# Side-chain swaps in a nanobody designed against SixA

The starting design was a 124-residue nanobody (VHH) modelled against a largely helical surface of the bacterial phosphohistidine phosphatase SixA.

Target sequence: MKIYLMQHALAYSAEEDQERALNPEGIEQAKASARGIKKLGLSFDLVMTSPKRRAQQTAALIAEAVRYPYSDILTTEALLPNQSPEEVLEILQKESTDSHILVVSHLPYLENLARELMQGGDIHFENSGLTCFDMSGPRTAILEFHLKATQLAI

Starting nanobody: QVQLVESGGGLVQPGGSLRLSCAASGFLFDNPSLNWVRQPPGKGLEWVSGIIPKLDIETYADSVEGRFTIIRDNDKKMVYLQMTSLKTEDTAVYYCAREPNGRELYGDDSQEVEGQGTQVTVSS

Modelled complex:
């Protein structure tokens, strides 16, 4: 089982847009990351996102590039910035051991989830980057790779 | 019952432009996505472009990026494909389709298309 973590792409500030949608740079950033994911030959059995517009837009752009149906994207409040990683970890335990799972979320949520999976340590996430963990136990994983959006876009 | 009707195809020279139309009846534009797919002569279906109205995003296959634009008109319940800089490789029957399970849009011959399509021929 592999879990892929992505922080949503660049978004407007709340002062610029109350919905905090992806800004034009963020749209292009997410499209570039999506092309990189496709070039790596990655596909997903489950795509999960928070209900925030910026996260939903990011997840949808990645999903389209790898032929994941938009209607199958799981939207859950469990991925909101300040949520505990516990609910997502329980969802992962129900998935098959061969599953590839994309999680699109926010800081500090992704930092907390990564810390749980690694049993400590810290990862610095960047917008629209991709971090892959290979699950080694029910709640533990080995970091396989950590790529910035610019490295994916190559 | 949802019906998708394509129109606007024709014969054009390389470098030319066309605008395809997709009329949707009984269809809810909010969800799911709406897509353009094409069938080149003697080949299977290939995905061209998609729009996700609820999220205000558009996507394109690498082969058409920068040349084709998908456009939605909610008032008329129409989706368009504006094609420019047409190449002979763009010759195909073009269909609009819903994304029923994704697998039916992306390179499997079992893909379900819901219209008769519209022929685009790019030739000298």
């Amino acid at each position: 089982m592999k879990i892929y973590l992505m922080q949503h792409a660049l978004a407007y500030s709340a002062e610029e847009d109350q919905e905090r949608a992806l800004n034009p740079e963020g749209i292009e950033q997410a499209k570039a990351s999506a092309r990189g994911i496709k070039k790596l030959g990655l596909s997903f059995d489950l795509v999960m996102t928070s209900p925030k517009r910026r996260a939903q837009q990011t997840a949808a752009l990645i999903a389209e590039a790898v032929r994941y149906p938009y209607s199958d994207i799981l939207t859950t409040e469990a991925l909101l910035p300040n949520q505990s990683p516990e609910e997502v970890l329980e969802i992962l335990q129900k998935e098959s051991t061969d599953s590839h799972i994309l999680v699109v979320s926010h800081l500090p949520y992704l930092e907390n989830l990564a810390r749980e999976l690694m049993q400590g340590g810290d990862i610095h996430f960047e917008n629209s980057g991709l971090t892959c963990f290979d699950m080694s136990g029910p709640r533990t994983a080995i970091l396989e790779f950590h790529l910035k959006a610019t490295q994916l876009a190559i | 019952q949802v019906q998708l009707v394509e129109s606007g195809g024709g014969l054009v020279q390389p470098g030319g432009s066309l605008r395809l139309s997709c009329a949707a009846s009984g269809f809810l534009f909010d969800n799911p996505s709406l897509n353009w797919v094409r069938q080149p002569p003697g080949k299977g279906l290939e995905w061209v472009s998609g729009i996700i109205p609820k999220l205000d995003i558009e996507t394109y296959a690498d082969s058409v990026e920068g040349r084709f634009t998908i456009i939605r008109d909610n008032d008329k319940k129409m989706v368009y494909l504006q094609m420019t800089s047409l190449k002979t490789e763009d010759t195909a029957v073009y269909y609009c389709a819903r994304e029923p399970n994704g697998r039916e849009l992306y390179g499997d011959d079992s893909q379900e298309v819901e219209g008769q399509g519209t022929q685009v021929t790019v030739s000298s």

Residues are numbered sequentially along each chain, not by an antibody scheme. The structures were computed rather than measured, so every effect on binding is a prediction.

The nanobody's second binding loop supplied a hydrophobic cluster. Ile52 lay against target Glu64 and Tyr70, Leu55 against target Gln56, Gln57 and Tyr70, and Ile57 against target Ala60 and Leu61. In the third loop, Glu99 hydrogen-bonded to the backbone of target Tyr70 while sitting near the like-charged target Glu64, and Tyr106 contacted target Glu64 and Arg67.

Each variant was made from the best nanobody so far, the parent sequence, and compared with it.

## Lysine 54 to aspartate and glutamate 99 to threonine

This variant underperformed badly in silico. Lys54 had hydrogen-bonded through its backbone to target Arg53, and Glu99 had reached target Pro69 and Tyr70. Threonine may have been too short to do likewise, but the complex could not be modelled reliably, and neither swap could be singled out.

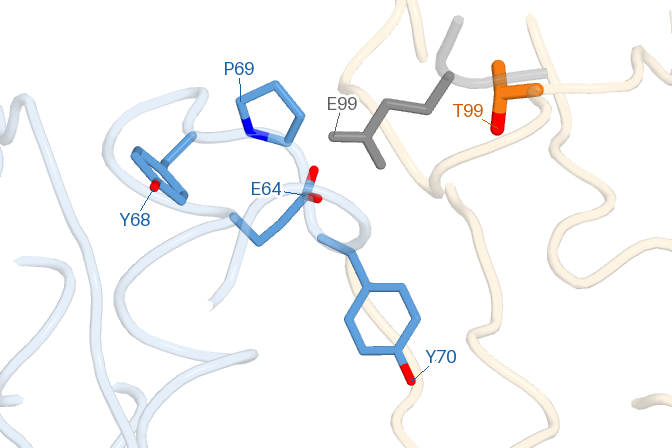
Glutamate 99 to threonine, with the old side chain in gray, the new one in orange and target Glu64, Tyr68, Pro69 and Tyr70 in blue. Dashes in these pictures mark polar contacts in a single prediction; only those that persist from model to model count as bonds in the text.

## Leucine 55 to isoleucine and glycine 102 to phenylalanine

These swaps were expected to reduce affinity sharply. Leu55 had belonged to the hydrophobic cluster, whereas Gly102 had no consistent target partner. No dependable binding arrangement emerged, perhaps because isoleucine branches closer to the backbone, or because phenylalanine restricted a flexible loop.

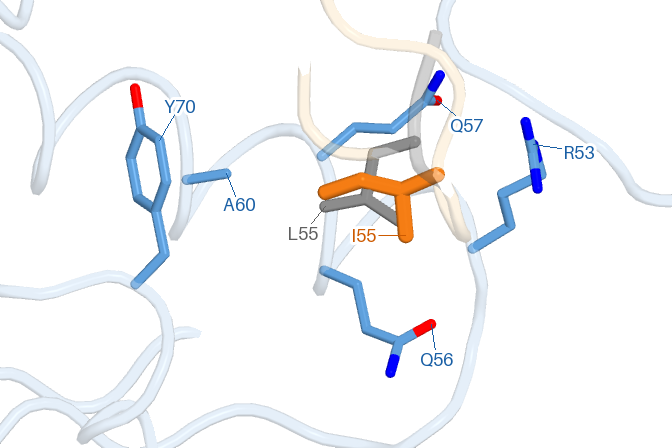
Leucine 55 to isoleucine, beside target Gln56, Gln57 and Tyr70.

## Asparagine 101 to threonine and leucine 105 to arginine

The pair greatly outperformed the parent sequence in silico, and both swaps were carried forward. Leu105 had made no lasting contact, but Arg105 formed a salt bridge with target Asp45, hydrogen-bonded to the backbone of target Asp98 and rested against target Ser43 and His100. Thr101 gave up asparagine's faint contact with target Pro69.

Elsewhere, binder Trp47 and Pro100 met target Arg67, and binder Glu99 met target Ser71. Arginine's reach and charge offered a plausible explanation, although the swap was not tested alone.

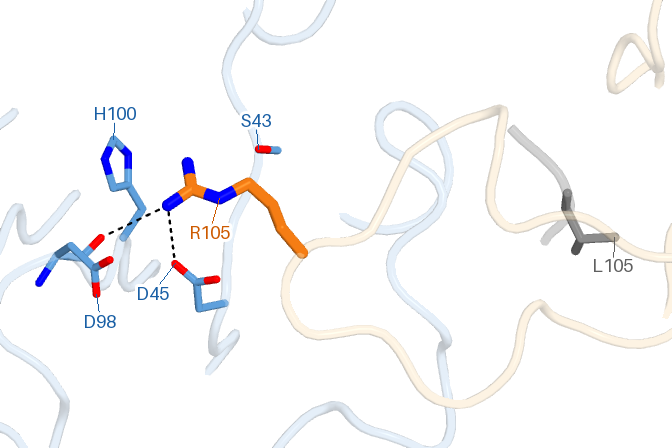
Leucine 105 to arginine near target Ser43, Asp45, Asp98 and His100, with the old binder laid onto the new pose.

## Isoleucine 52 to alanine and serine 110 to phenylalanine

A much weaker binder was expected from this combination. Ile52 had leaned on target Tyr70, while Ser110 had only grazed target Arg67. The variant's placement was uncertain: alanine may have left a gap beside the aromatic ring, or phenylalanine may have crowded its surroundings.

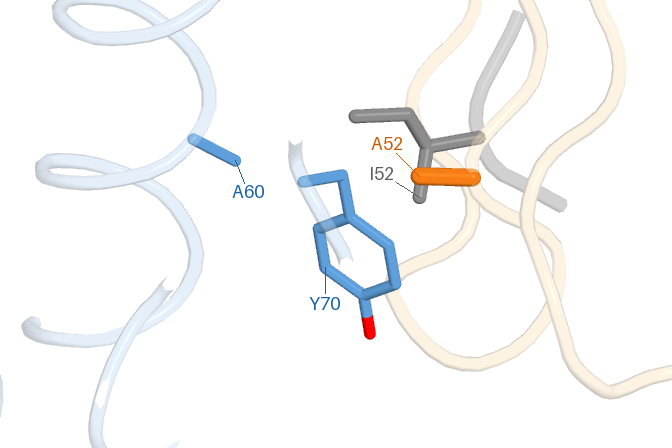
Isoleucine 52 to alanine, with target Ala60 and Tyr70.

## Isoleucine 57 to tryptophan and glycine 107 to alanine

In silico, these swaps underperformed by a wide margin. Ile57 had fitted against target Gln57 and Leu61, and Gly107 had brushed target Val66 and Arg67. Both replacements added bulk near the target, which might explain why no convincing complex was obtained.

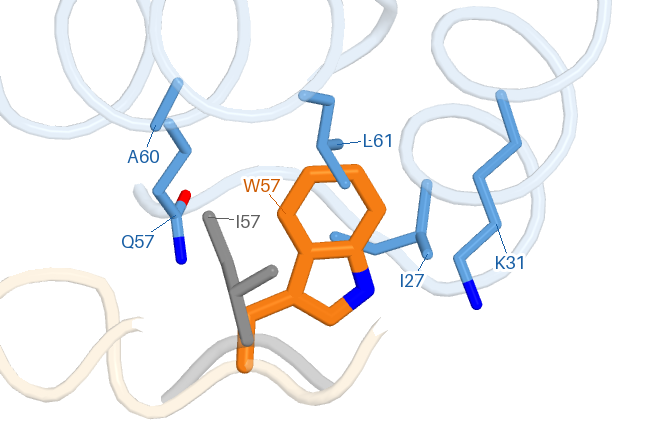
Isoleucine 57 to tryptophan, overlaid on the parent's pose near target Lys31, Gln57, Ala60 and Leu61.

## Leucine 55 to tyrosine and arginine 105 to leucine

This variant was expected to be a far weaker binder. It put a large ring where Leu55 had met target Gln56, Gln57 and Tyr70, and removed the charge that had paired with target Asp45. Either could have been costly, and there was no trustworthy model to distinguish them.

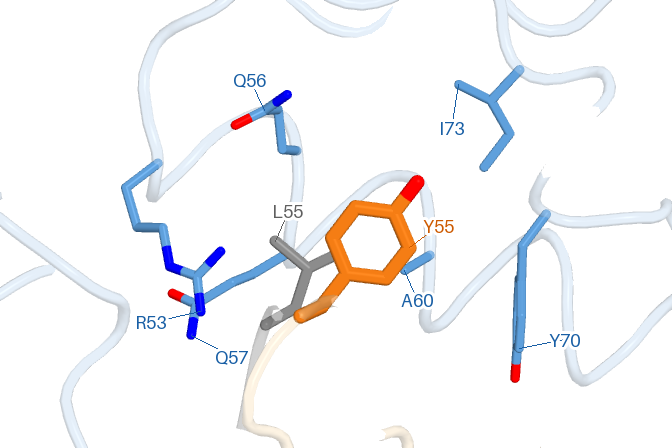
Leucine 55 to tyrosine, among target Gln56, Gln57, Tyr70 and Ile73.

## Leucine 55 to serine

Alone, this swap was expected to reduce affinity greatly. Besides its side-chain packing, Leu55 had made backbone hydrogen bonds to target Arg53 and Gln57. Serine could in principle keep those bonds, so the loss of a well-defined complex suggested that leucine's nonpolar side chain mattered.

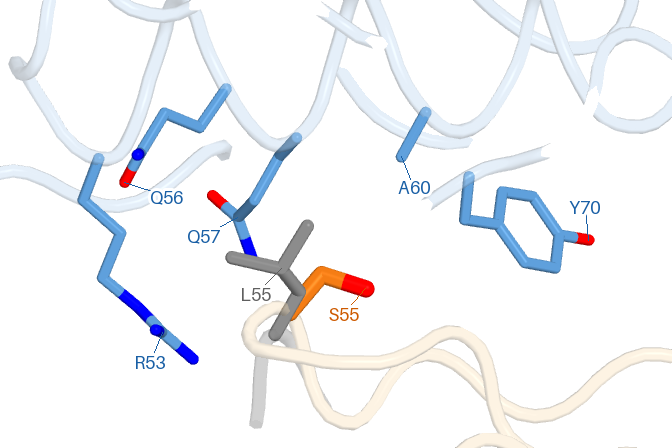
Leucine 55 to serine, with target Arg53, Gln56, Gln57 and Tyr70.

## Leucine 55 to tyrosine

Tyrosine on its own underperformed severely in silico. Even with Arg105 retained, the nanobody could not be placed with confidence, so this swap sufficed for a large loss. The space beside target Gln56, Gln57 and Tyr70 appeared to suit leucine's particular size and shape.

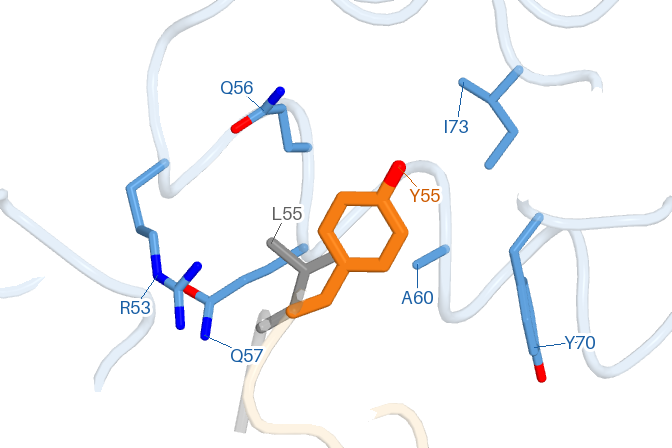
The single swap of leucine 55 to tyrosine, near target Gln56, Gln57, Tyr70 and Ile73.

## Leucine 55 to aspartate and proline 100 to valine

Affinity was expected to fall steeply with these swaps. Aspartate introduced charge where leucine had nestled against target Tyr70, and valine replaced a rigid proline that had touched target Arg67. Burying a charge is generally costly, but the new geometry was unresolved and both changes remained suspects.

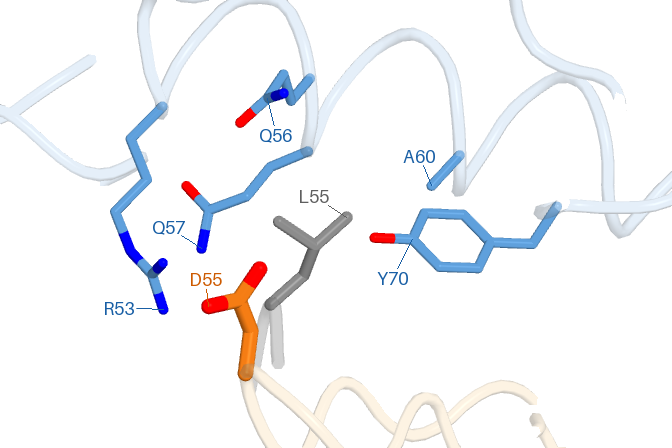
Leucine 55 to aspartate, superimposed on the parent's pose beside target Arg53, Gln56, Gln57 and Tyr70.

## Glutamate 99 to leucine and aspartate 108 to glutamine

This pair heavily underperformed the parent sequence in silico. Glu99 had hydrogen-bonded to the backbone of target Tyr70 and Ser71 and to the Ser71 side chain, while Asp108 had formed a salt bridge with target Lys38. No reliable structure showed what followed, but leucine's side chain cannot make hydrogen bonds, and glutamine cannot make a salt bridge.

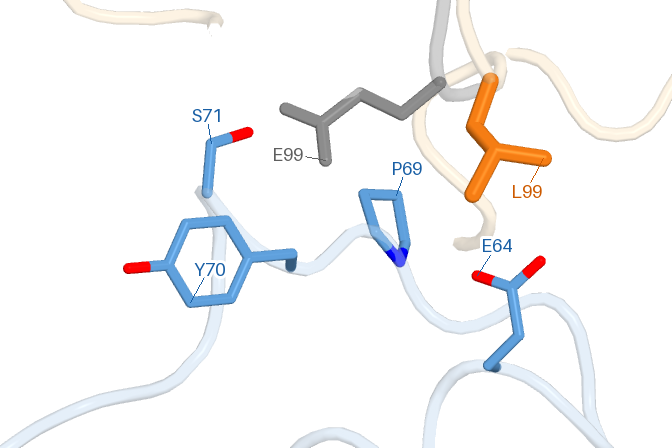
Glutamate 99 to leucine, with target Glu64, Pro69, Tyr70 and Ser71.

## Proline 100 to glutamate

The swap was expected to give a weaker binder. Proline's contact with target Arg67 gave way to a glancing touch on target Pro69, and binder Arg105 lost its salt bridge to target Asp45. The effect thus seemed to spread along the loop.

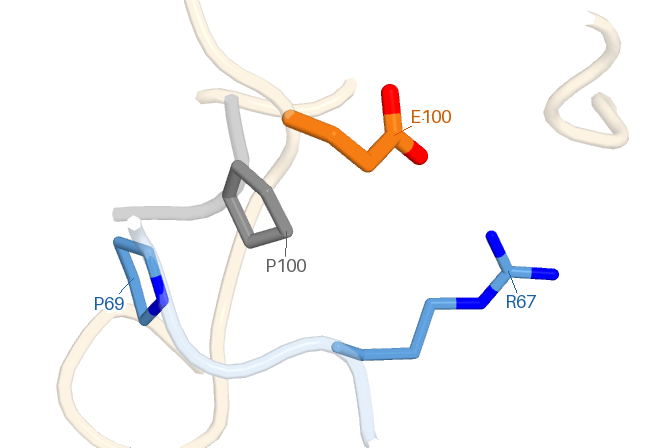
Proline 100 to glutamate, near target Arg67 and Pro69.

## Isoleucine 57 to glutamine

A large reduction in affinity was expected here. Isoleucine had offered a branched hydrocarbon surface to target Gln57 and Leu61, and the variant found no clear seat on the target. A flexible, polar amide was probably a poor substitute.

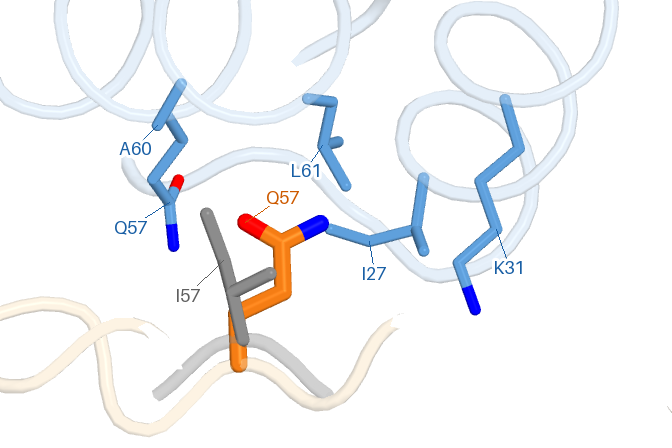
Isoleucine 57 to glutamine, laid onto the parent's pose with target Lys31, Gln57, Ala60 and Leu61.

## Glutamate 99 to aspartate

This variant underperformed drastically in silico. Aspartate kept the charge but was one methylene shorter, and the binding geometry became uncertain. The hydrogen bonds to target Tyr70 and Ser71 therefore seemed to need glutamate's reach.

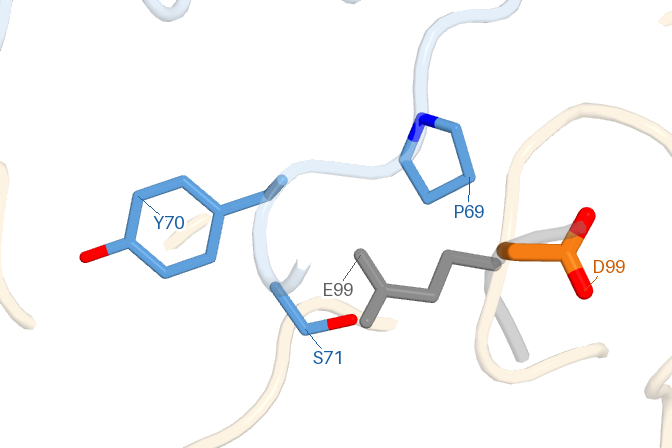
Glutamate 99 to aspartate, beside target Pro69, Tyr70 and Ser71.

## Arginine 105 to leucine and tyrosine 106 to phenylalanine

Together these swaps were expected to reduce affinity. Leu105 kept none of arginine's contacts. Tyr106 had lain against target Tyr68 and Pro69 and hydrogen-bonded to target Asp72, whereas Phe106, lacking the hydroxyl, met target Arg67 instead. Binder Pro100 also parted from that arginine. Lost polar interactions at either swapped position could have been responsible.

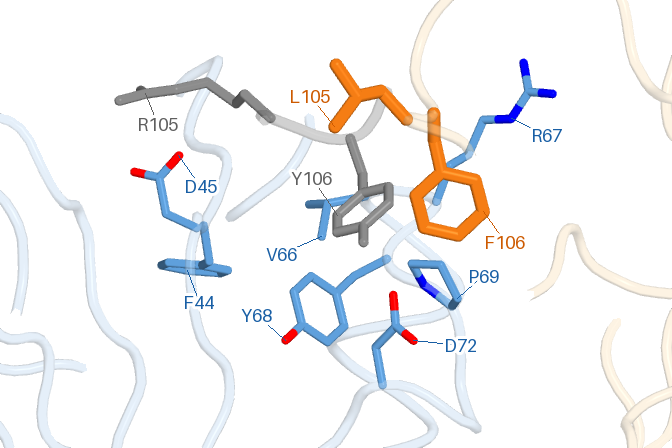
Tyrosine 106 to phenylalanine and arginine 105 to leucine, with target Asp45, Arg67, Tyr68, Pro69 and Asp72.

## Serine 33 to lysine and aspartate 108 to glycine

This variant was expected to be a stronger binder and became the parent sequence. Ser33 had scarcely reached target Glu64 and Tyr70, but the longer Lys33 formed a salt bridge with the first and lay against the second.

Gly108 surrendered the salt bridge to target Lys38, and binder Glu99 and Pro100 lost packing against target Ser71 and Arg67, respectively. Lysine's contacts may have outweighed these losses, though glycine's flexibility could also have helped.

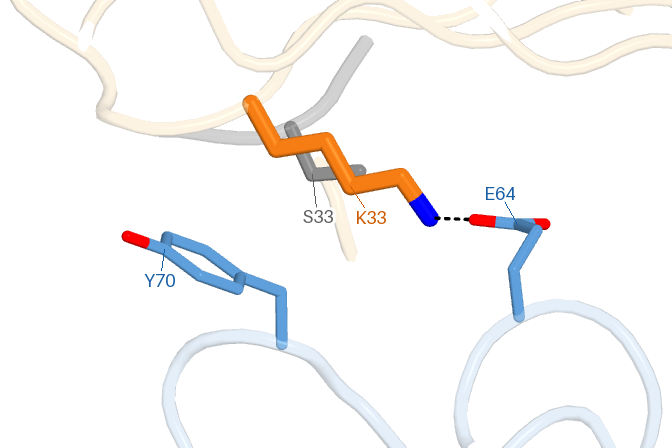
Serine 33 to lysine, with target Glu64 and Tyr70.

## Proline 100 to lysine

This swap was expected to enhance affinity and was kept. Its own contacts did not explain why: proline had skimmed target Pro69 and Ser71, and lysine skimmed only the serine. However, the nanobody shifted, and its Arg105 now lay against target Pro69 and formed a salt bridge with target Asp72. The benefit may have been indirect. Since glutamate here had underperformed in an earlier parent, charge perhaps mattered more than simply removing proline.

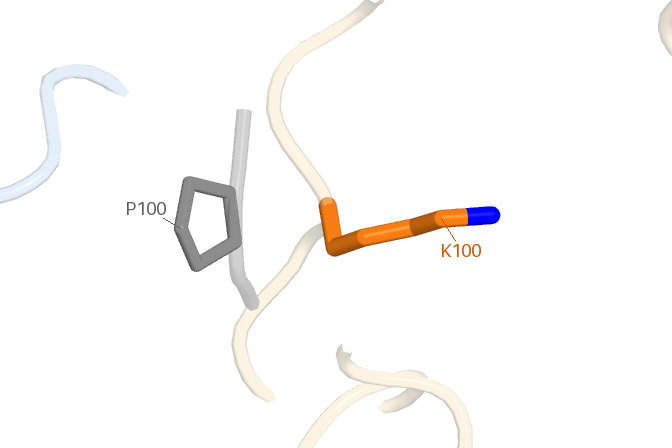
Proline 100 to lysine, with no target residue close enough to be drawn.

## Isoleucine 52 to phenylalanine and arginine 105 to histidine

The variant underperformed in silico. Phe52 touched target Ala60 and Glu64 as well as Tyr70, but His105 lost arginine's contacts with target Pro69 and Asp72 and merely grazed target Arg67.

As the nanobody moved, its Lys33 and Thr59 gained interactions with target Glu64 and its Pro53 met target Tyr70, while its Glu99 lost a hydrogen bond to target Ser71. The added contacts apparently did not repay the losses, though neither swap was isolated.

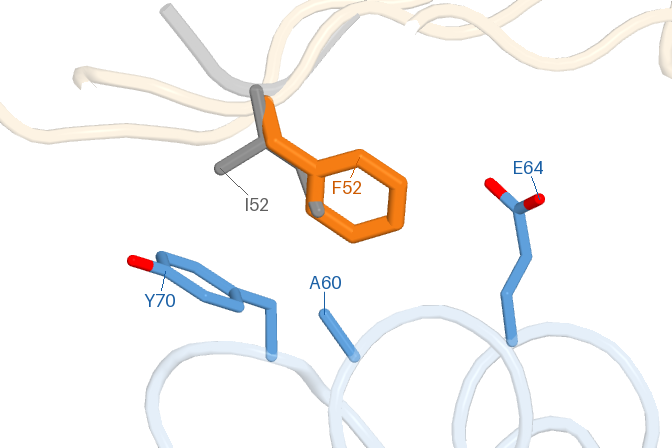
Isoleucine 52 to phenylalanine, beside target Ala60, Glu64 and Tyr70.

## The final design and what the predictions favor

The best design combined serine 33 to lysine, proline 100 to lysine, asparagine 101 to threonine, leucine 105 to arginine and aspartate 108 to glycine. It far outperformed the start in silico, with a confidently modelled interface.

Final nanobody: QVQLVESGGGLVQPGGSLRLSCAASGFLFDNPKLNWVRQPPGKGLEWVSGIIPKLDIETYADSVEGRFTIIRDNDKKMVYLQMTSLKTEDTAVYYCAREKTGRERYGGDSQEVEGQGTQVTVSS

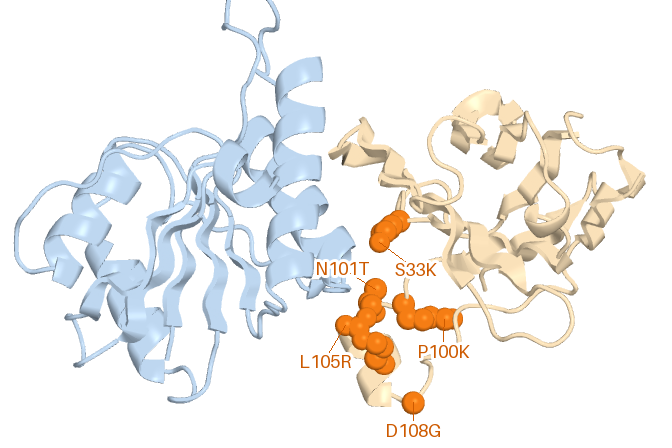
The whole final complex, with the target in pale blue, the binder in pale orange and side chains that differ from the start as orange spheres.

Against SixA, the predictions favor medium-sized aliphatic side chains on the helical face: binder Leu55 against target Gln56, Gln57 and Tyr70, Ile57 against target Gln57 and Leu61 and, less certainly, Ile52 against target Tyr70. Backbone hydrogen bonds from binder residues 54, 55 and 58 accompany them, and binder Trp47 and Thr59 rest on target Glu64.

Around that cluster, they favor glutamate at binder position 99, long enough to reach target Tyr70 and Ser71. They also favor lysine at 100 and, on evidence from paired swaps, long positive side chains at 33 and 105 facing target Glu64 and Asp72. They argue against making binder position 55 small or aromatic, making 57 polar, shortening 99 or placing an acid at 100.